User: The target is a terminase from Bacillota. Which site does this 63-residue minibinder occupy?

Target sequence: MDIYLSINNREQLITLPVLPTEFRIQSGMKNDTYDTISQGEIKLIGMETLKSISIQSFFPSKDYSFLKDRTYKGWEYINMLESWKTRRVPIRLVISDTPVNMACTIESFEYGLQDGSGDIYYTLTLSEFKFIELGKRSV

Starting binder: SEYAMLFKDGTANVYKDFNLKEIAHHAKIKELTNDTIILDVEYEHKDGSITVKREEFDKKERQ

This is the structural model for those sequences.
Amino acid sequence: MDIYLSINNREQLITLPVLPTEFRIQSGMKNDTYDTISQGEIKLIGMETLKSISIQSFFPSKDYSFLKDRTYKGWEYINMLESWKTRRVPIRLVISDTPVNMACTIESFEYGLQDGSGDIYYTLTLSEFKFIELGKRSV
Amino acid sequence: SEYAMLFKDGTANVYKDFNLKEIAHHAKIKELTNDTIILDVEYEHKDGSITVKREEFDKKERQ
Repeated sequence: MDIYLSINNREQLITLPVLPTEFRIQSGMKNDTYDTISQGEIKLIGMETLKSISIQSFFPSKDYSFLKDRTYKGWEYINMLESWKTRRVPIRLVISDTPVNMACTIESFEYGLQDGSGDIYYTLTLSEFKFIELGKRSV
Repeated sequence: SEYAMLFKDGTANVYKDFNLKEIAHHAKIKELTNDTIILDVEYEHKDGSITVKREEFDKKERQ
């Protein structure tokens, strides 16, 4: 299993060098509930909400033996992700060996040092981005 | 098909394809409803002049 982040059809690509110990996809519905006199609570089924994920891991400052990718190092990852955030471009998230393949936006990106290693610990929060296809013009 | 990115400052970009790589047109958001998008689309001509046209599009989700 690997986690890929990319922009502009893989013009720039990050393969996460250290996987998070776990991840969860938030996948919800925007439903309503109504109280009625005759039938009690009833459900009004709504639409799907945008999916989201929070990734917690670190970017290595050293060439550890367990790294899944060695293309970049330490603050280089941070600079790339900050650049993507500032450019306001959608980011494609792919998790291999899973059906996860979606365009996302960065909701938040928190990072810093925790010890003397120089490794940079981060939390990256992504929300699904749905492409807005413009239909035909109304006459 | 054309694709849009919409920004909170009321601006938009129109693209030729879903890669969102090259901006075909800059635009301003005039109205968003449940099923339509109205943009003032800027059309740049060869001489550098710009024509602004109000375009109405039906919303269509990419599958």

Reply: Mainly the target's C-terminal stretch, Phe131 to Ser138, where binder strands 1 and 5 make backbone hydrogen bonds. Target Arg88 and Pro90 also contribute. All structures and binding changes here are computed predictions, not measurements. Each round compares a mutated binder with the incumbent, the best design so far.

User: Binder Leu6 rests against target Ile132, and binder Phe57 against target Leu134 and Arg137. What happens to affinity with Leu6Met + Phe57Val?

Reply: Predicted affinity falls. The variant has no reliable modelled placement, so its contacts are unknown. Hydrophobic packing may suffer, but neither mutation can be singled out.

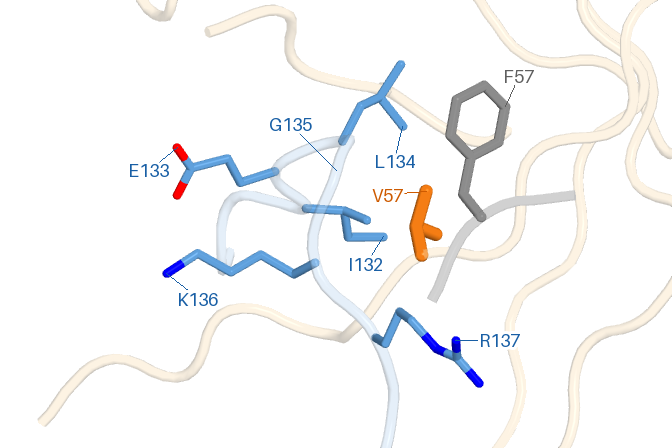
Phe57Val near target Leu134 and Arg137, with the old side chain gray, the new one orange and target residues blue. Throughout, dashed lines are the polar contacts of just the one model drawn; the discussion ignores those that don't recur across predictions.

User: Tyr3, in binder strand 1, lies against target Glu133. Should Tyr3Arg keep, gain or lose binding?

Reply: It is expected to lose binding. Arginine beside glutamate might suggest a salt bridge, but the modelled complex is too uncertain to show one. The aromatic ring may supply packing that arginine cannot.

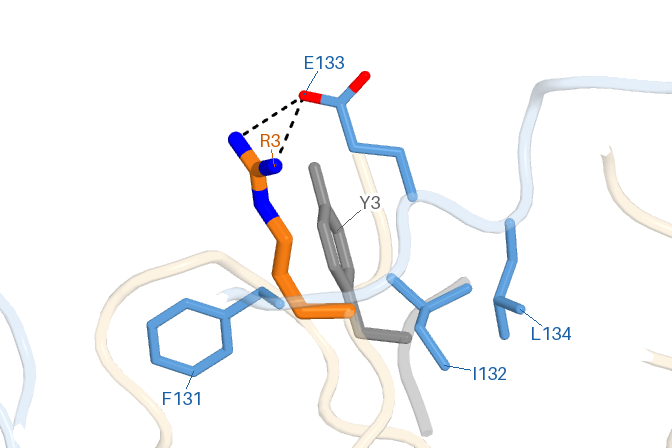
Tyr3Arg with target Phe131 through Leu134.

User: Does Leu6Ile, at the contact with target Ile132, weaken binding?

Reply: No, predicted binding looks unaffected. Isoleucine still meets Ile132, probably because it matches leucine in size and hydrophobicity. The incumbent keeps Leu6.

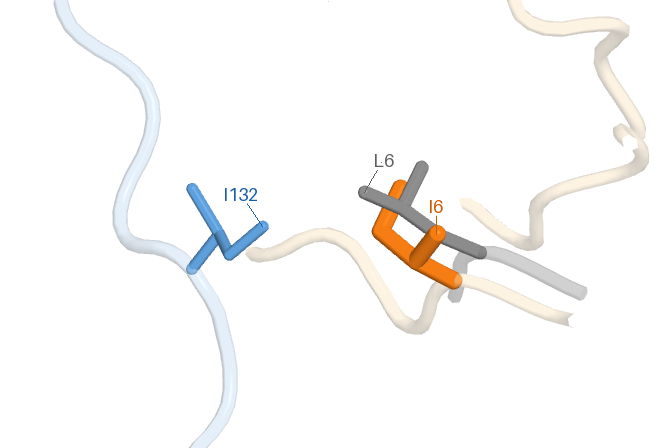
Leu6Ile beside target Ile132.

User: Binder Glu2 touches target Leu134 and shares a backbone hydrogen bond with it. Report the expected outcome of Glu2Phe.

Reply: Likely comparable to the incumbent, so Glu2 stays. Phenylalanine retains both contacts, suggesting that the backbone does much of the work at this strand 1 position.

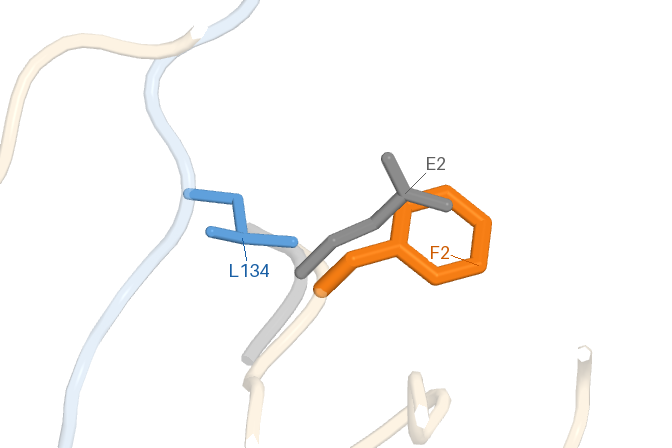
Glu2Phe beside target Leu134.

User: Gln63, the binder's last residue, has no stable target contact. What does Gln63Asn do to affinity?

Reply: Predicted affinity rises, and the variant becomes the incumbent. Asn63 only grazes target Arg92, Glu128, Lys130 and Phe131. Nearby, binder Glu61 now meets target Lys130, and binder Arg62 gains a backbone hydrogen bond with target Phe131, although binder Lys60 stops packing against target Glu133. The shorter side chain may let strand 5 pair further along the target.

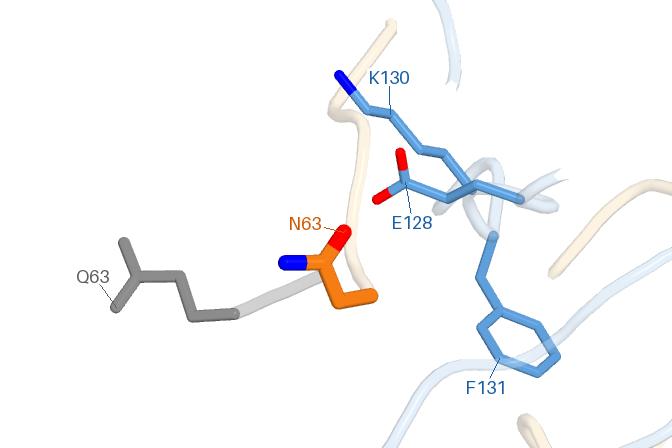
Gln63Asn near target Glu128, Lys130 and Phe131, with the old binder laid onto the new pose.

User: Glu61, in binder strand 5, leans on target Lys130. Is Glu61Trp expected to keep, gain or lose binding?

Reply: It is predicted to gain binding, and is carried forward. Trp61 reaches both Lys130 and Ile132 of the target, its broad ring plausibly covering their nonpolar parts. Binder Tyr3 and Ala4 also gain packing against target Phe131 and Ile132 respectively, and binder Glu56 forms a backbone hydrogen bond with target Ser138.

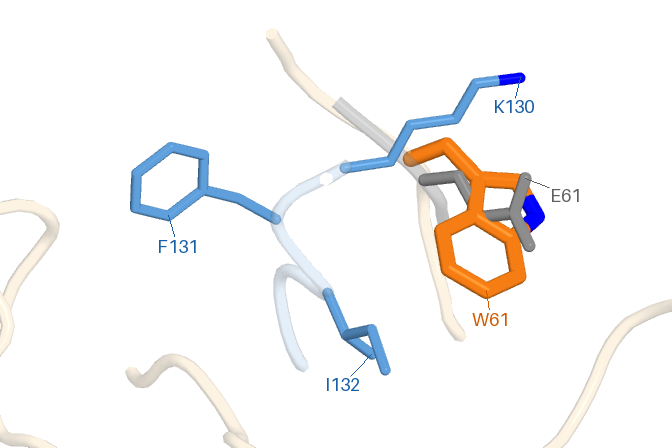
Glu61Trp with target Lys130, Phe131 and Ile132.

User: Binder Phe7 sits against target Arg88, and binder Asn63 now has a backbone hydrogen bond to target Arg92. Does Phe7Glu + Asn63Glu weaken binding?

Reply: Yes, the predicted loss is large. Glu7 forms a salt bridge with Arg88, while Glu63 keeps the backbone bond but lies near the like charge of target Glu128. Binder Glu55 also loses its packing against target Arg137. Either the missing ring or charge repulsion could be responsible.

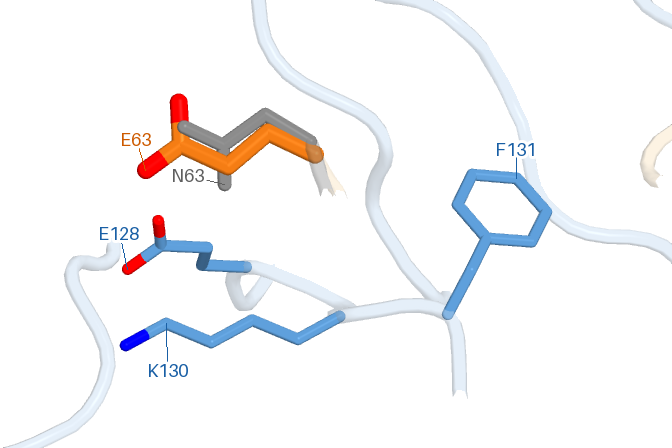
Asn63Glu near target Glu128, Lys130 and Phe131.

User: Binder Lys21, in a loop, forms a salt bridge with target Glu11, and binder Arg62 pairs with the backbone of target Phe131. Report the expected outcome of Lys21Tyr + Arg62Leu.

Reply: Likely much impaired relative to the incumbent. Tyr21 trades the salt bridge for contact with target Ile7, Asn8 and Pro90. Leu62 keeps the backbone bond and touches target Phe131 and Glu133, while binder Tyr3 leaves Phe131. Removing two positive charges near target glutamates may outweigh the added packing, though their shares are unclear.

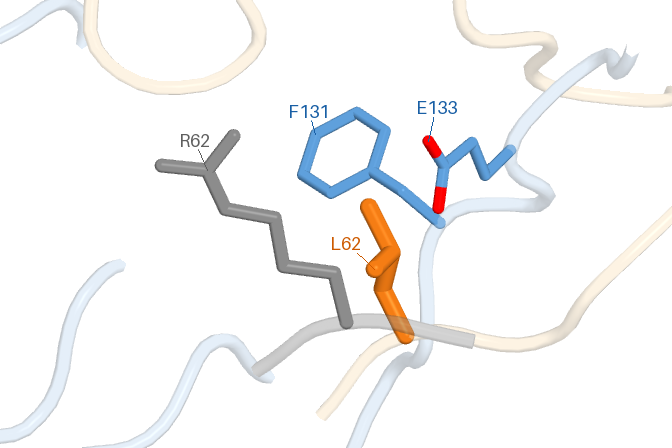
Arg62Leu beside target Phe131 and Glu133.

User: Back at binder Asn63, with its bond to target Arg92, what happens to affinity with Asn63Glu alone?

Reply: Predicted affinity holds steady, and Asn63 stays. The backbone bond persists, and closeness to target Glu128 seems tolerated. That points to Phe7Glu as the main cause of the earlier pair's large loss: a salt bridge with target Arg88 apparently cannot replace a ring lying against it.

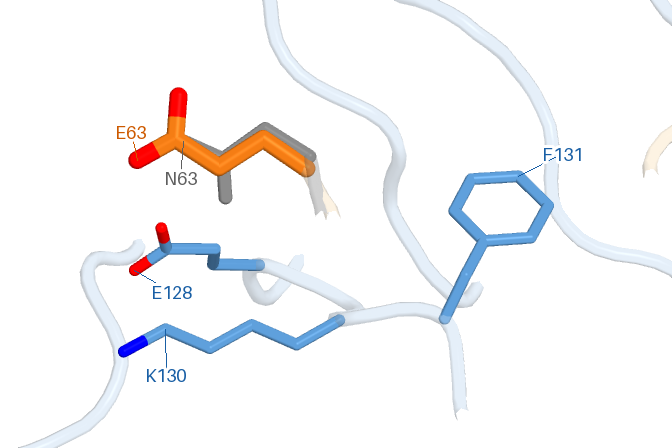
Asn63Glu with target Glu128, Lys130 and Phe131.

User: In binder strand 5, Lys59 touches target Ile132 and Lys60 pairs with the backbone of target Glu133. Should Lys59Ile + Lys60Met keep, gain or lose binding?

Reply: It is expected to gain binding, and both mutations join the incumbent. Ile59 still meets Ile132, while Met60 keeps the backbone bond and adds packing against Glu133. Some contacts with target Leu134 and Arg137 disappear elsewhere. Nonpolar side chains probably suit this stretch, and isoleucine favors strands, but the credit belongs to the pair.

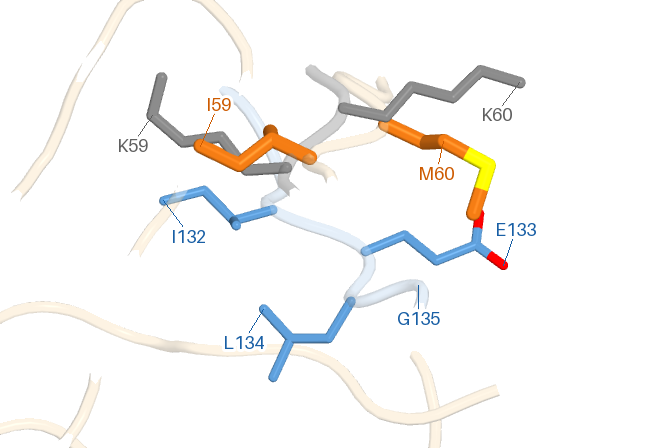
Lys59Ile + Lys60Met along target Ile132 through Gly135.

User: Val41, in binder strand 4, makes no lasting contact with the target. Does Val41Ile weaken binding?

Reply: No, modelled binding looks unaffected. Isoleucine makes no lasting contact either, as one might expect of a conservative change away from the interface. Val41 is retained.

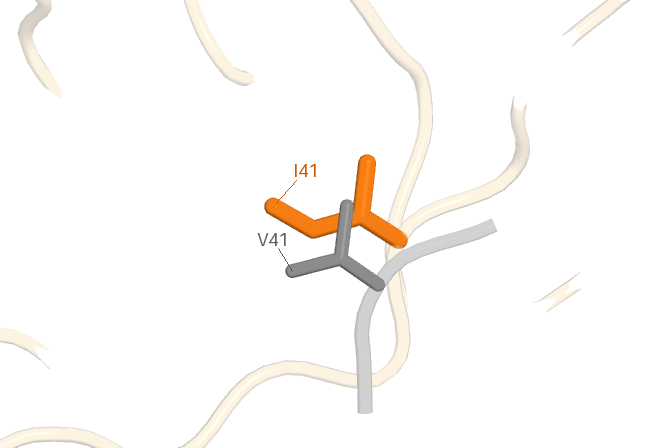
Val41Ile, with no target residue close enough to be drawn.

User: Binder Glu2 pairs with the backbone of target Leu134. Binder Arg62, besides its backbone bond, now lies against target Glu133 in a salt bridge. Report the expected outcome of Glu2Ile + Arg62Leu.

Reply: Likely far worse than the incumbent. Both backbone bonds survive, with Ile2 touching target Leu134 and Leu62 touching target Phe131 and Glu133. However, the salt bridge is gone, and binder Tyr3 and Ala4 lose packing around target Phe131 and Ile132. Both kinds of loss may matter.

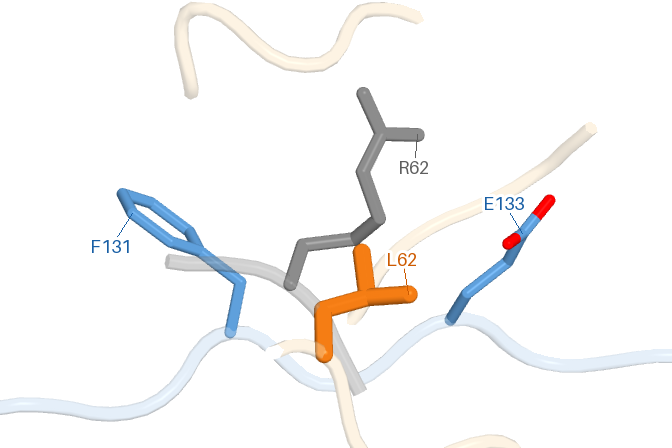
Arg62Leu with target Phe131 and Glu133.

User: Starting from that same salt bridge with target Glu133, what does Arg62Leu alone do to affinity?

Reply: Predicted affinity falls, though less than with the pair. Leu62 makes the same contacts, and binder Tyr3 again loses target Phe131 and Ile132. Leucine probably cannot compensate for the missing charge. Glu2Ile seems to have added to the damage, although Glu2Phe was tolerated in an earlier incumbent.

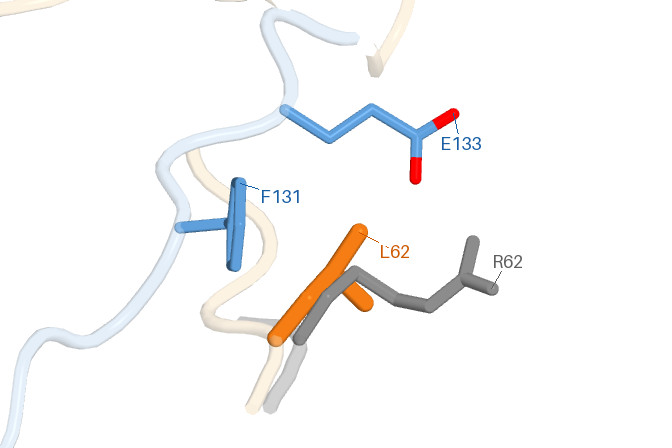
Arg62Leu next to target Phe131 and Glu133.

User: Binder Phe57 currently rests on target Leu134. Is Phe57Leu expected to keep, gain or lose binding?

Reply: It is predicted to keep it. Leu57 reaches target Leu134 and Arg137, and binder Glu56 gains packing against target Ser138. A sizeable hydrophobic side chain seems sufficient here, aromatic or not. The incumbent keeps Phe57.

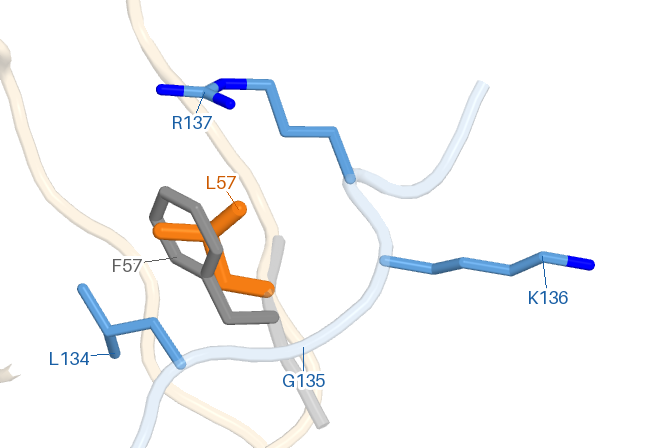
Phe57Leu near target Leu134 through Arg137.

User: Phe18, in a binder loop, lies against target Asn9. Does Phe18Pro weaken binding?

Reply: Yes, it is predicted to. Pro18 only brushes target Phe131, and binder Asn19 takes up contact with Asn9. Binder Tyr3 loses target Phe131 and Ile132, and binder Val14 loses target Leu134. Proline's constrained backbone may reshape the loop and disturb neighboring strands.

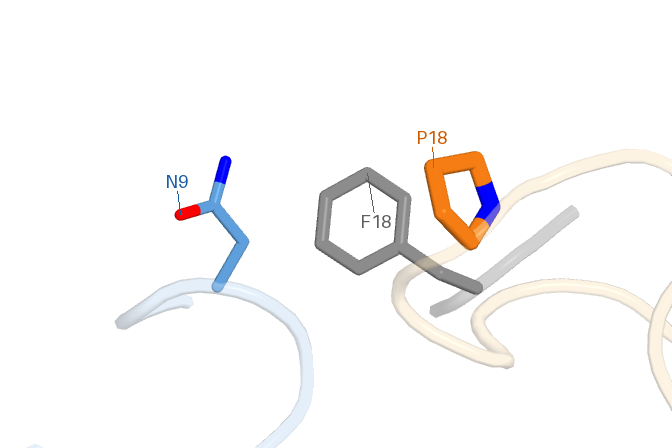
Phe18Pro near target Asn9.

User: Binder Lys21 has its salt bridge with target Glu11, and binder Asp58 pairs with the backbone of target Gly135. Report the expected outcome of Lys21His + Asp58Arg.

Reply: Likely impaired relative to the incumbent. His21 makes only a hydrogen bond to Glu11, while Arg58 preserves the backbone pairing. Binder Tyr3 loses target Phe131 and Ile132, and binder Asn63 its bond to target Arg92. The lost salt bridge is a plausible cause, consistent with the Lys21Tyr round, but neither round isolates position 21.

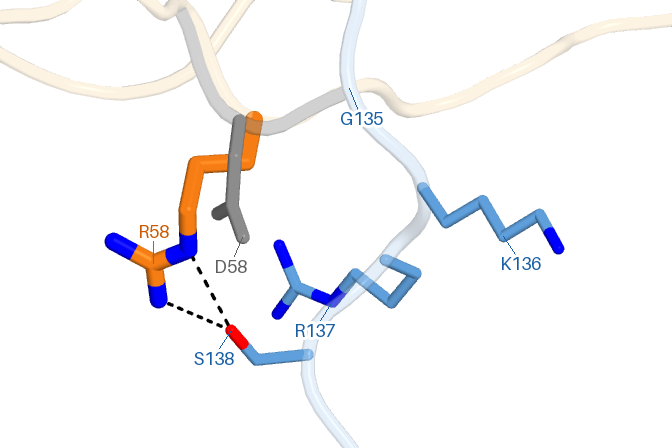
Asp58Arg with target Gly135 through Ser138.

User: Binder Leu6 still contacts target Ile132. What happens to affinity with Leu6Phe?

Reply: Predicted affinity falls sharply. Phe6 touches Ile132, but binder Ala4 no longer does, and binder Asn63 loses its bond to target Arg92. Since isoleucine was tolerated, the likely problem is a ring too bulky for this spot.

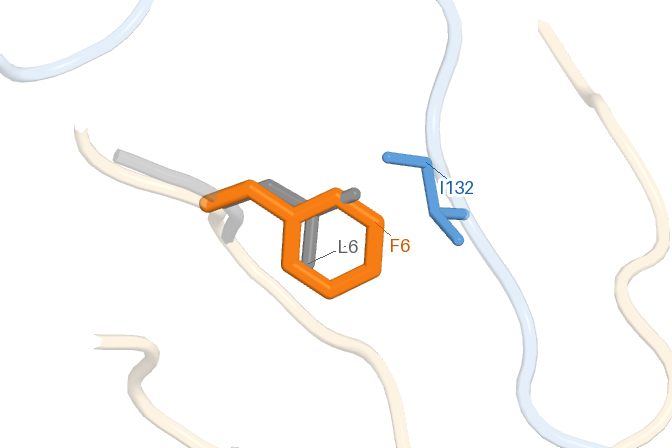
Leu6Phe beside target Ile132.

User: With binder Phe18 still against target Asn9, should Phe18Asp keep, gain or lose binding?

Reply: It is expected to gain binding, and becomes the incumbent. Asp18 forms a hydrogen bond with Asn9. A small polar side chain probably suits that amide better than a ring does, without the backbone restriction of proline.

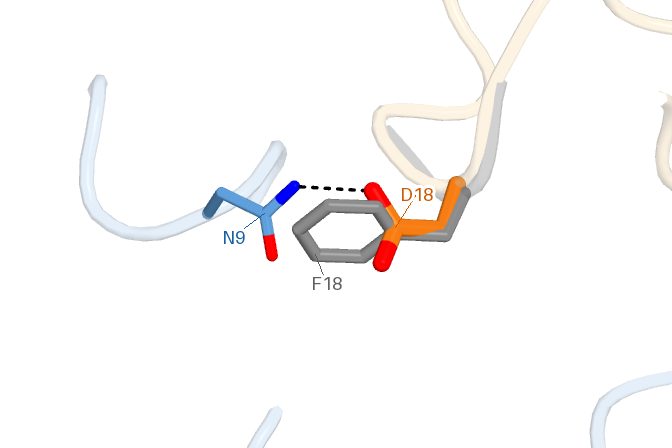
Phe18Asp beside target Asn9.

User: Which design comes out best overall?

Reply: The one carrying Phe18Asp + Lys59Ile + Lys60Met + Glu61Trp + Gln63Asn. It is predicted to bind far better than the start, and its interface is modelled with confidence.

Final binder: SEYAMLFKDGTANVYKDDNLKEIAHHAKIKELTNDTIILDVEYEHKDGSITVKREEFDIMWRN

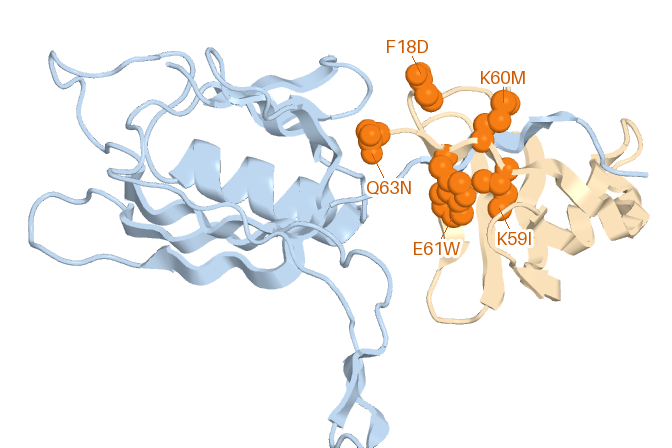
The whole final complex, with the target pale blue, the binder pale orange and side chains that differ from the start as orange spheres.

User: What does this target want from a binder?

Reply: The predictions favor two binder strands pairing with the target's C-terminal stretch, through the backbones of binder positions 2, 4, 56, 58, 60 and 62. Around target Ile132 they favor nonpolar binder side chains: leucine or isoleucine at 6, tryptophan at 61, and Ile59 together with Met60. Phenylalanine or leucine at 57 covers target Leu134. Binder Tyr3 and Phe7 appear worth keeping, with the latter's ring against target Arg88.

At the edges, they favor polar binder residues: aspartate at 18 for target Asn9, arginine at 62 near target Glu133, probably lysine at 21 for target Glu11, and asparagine at 63, where glutamate is also tolerated. The final model lacks the Arg62 salt bridge, so charge may not be that residue's whole contribution.

They disfavor phenylalanine at binder position 6, arginine at 3, proline at 18, leucine at 62 and, by inference, glutamate at 7. An added contact or salt bridge does not by itself improve predicted binding, so weigh it against what the old side chain supplied.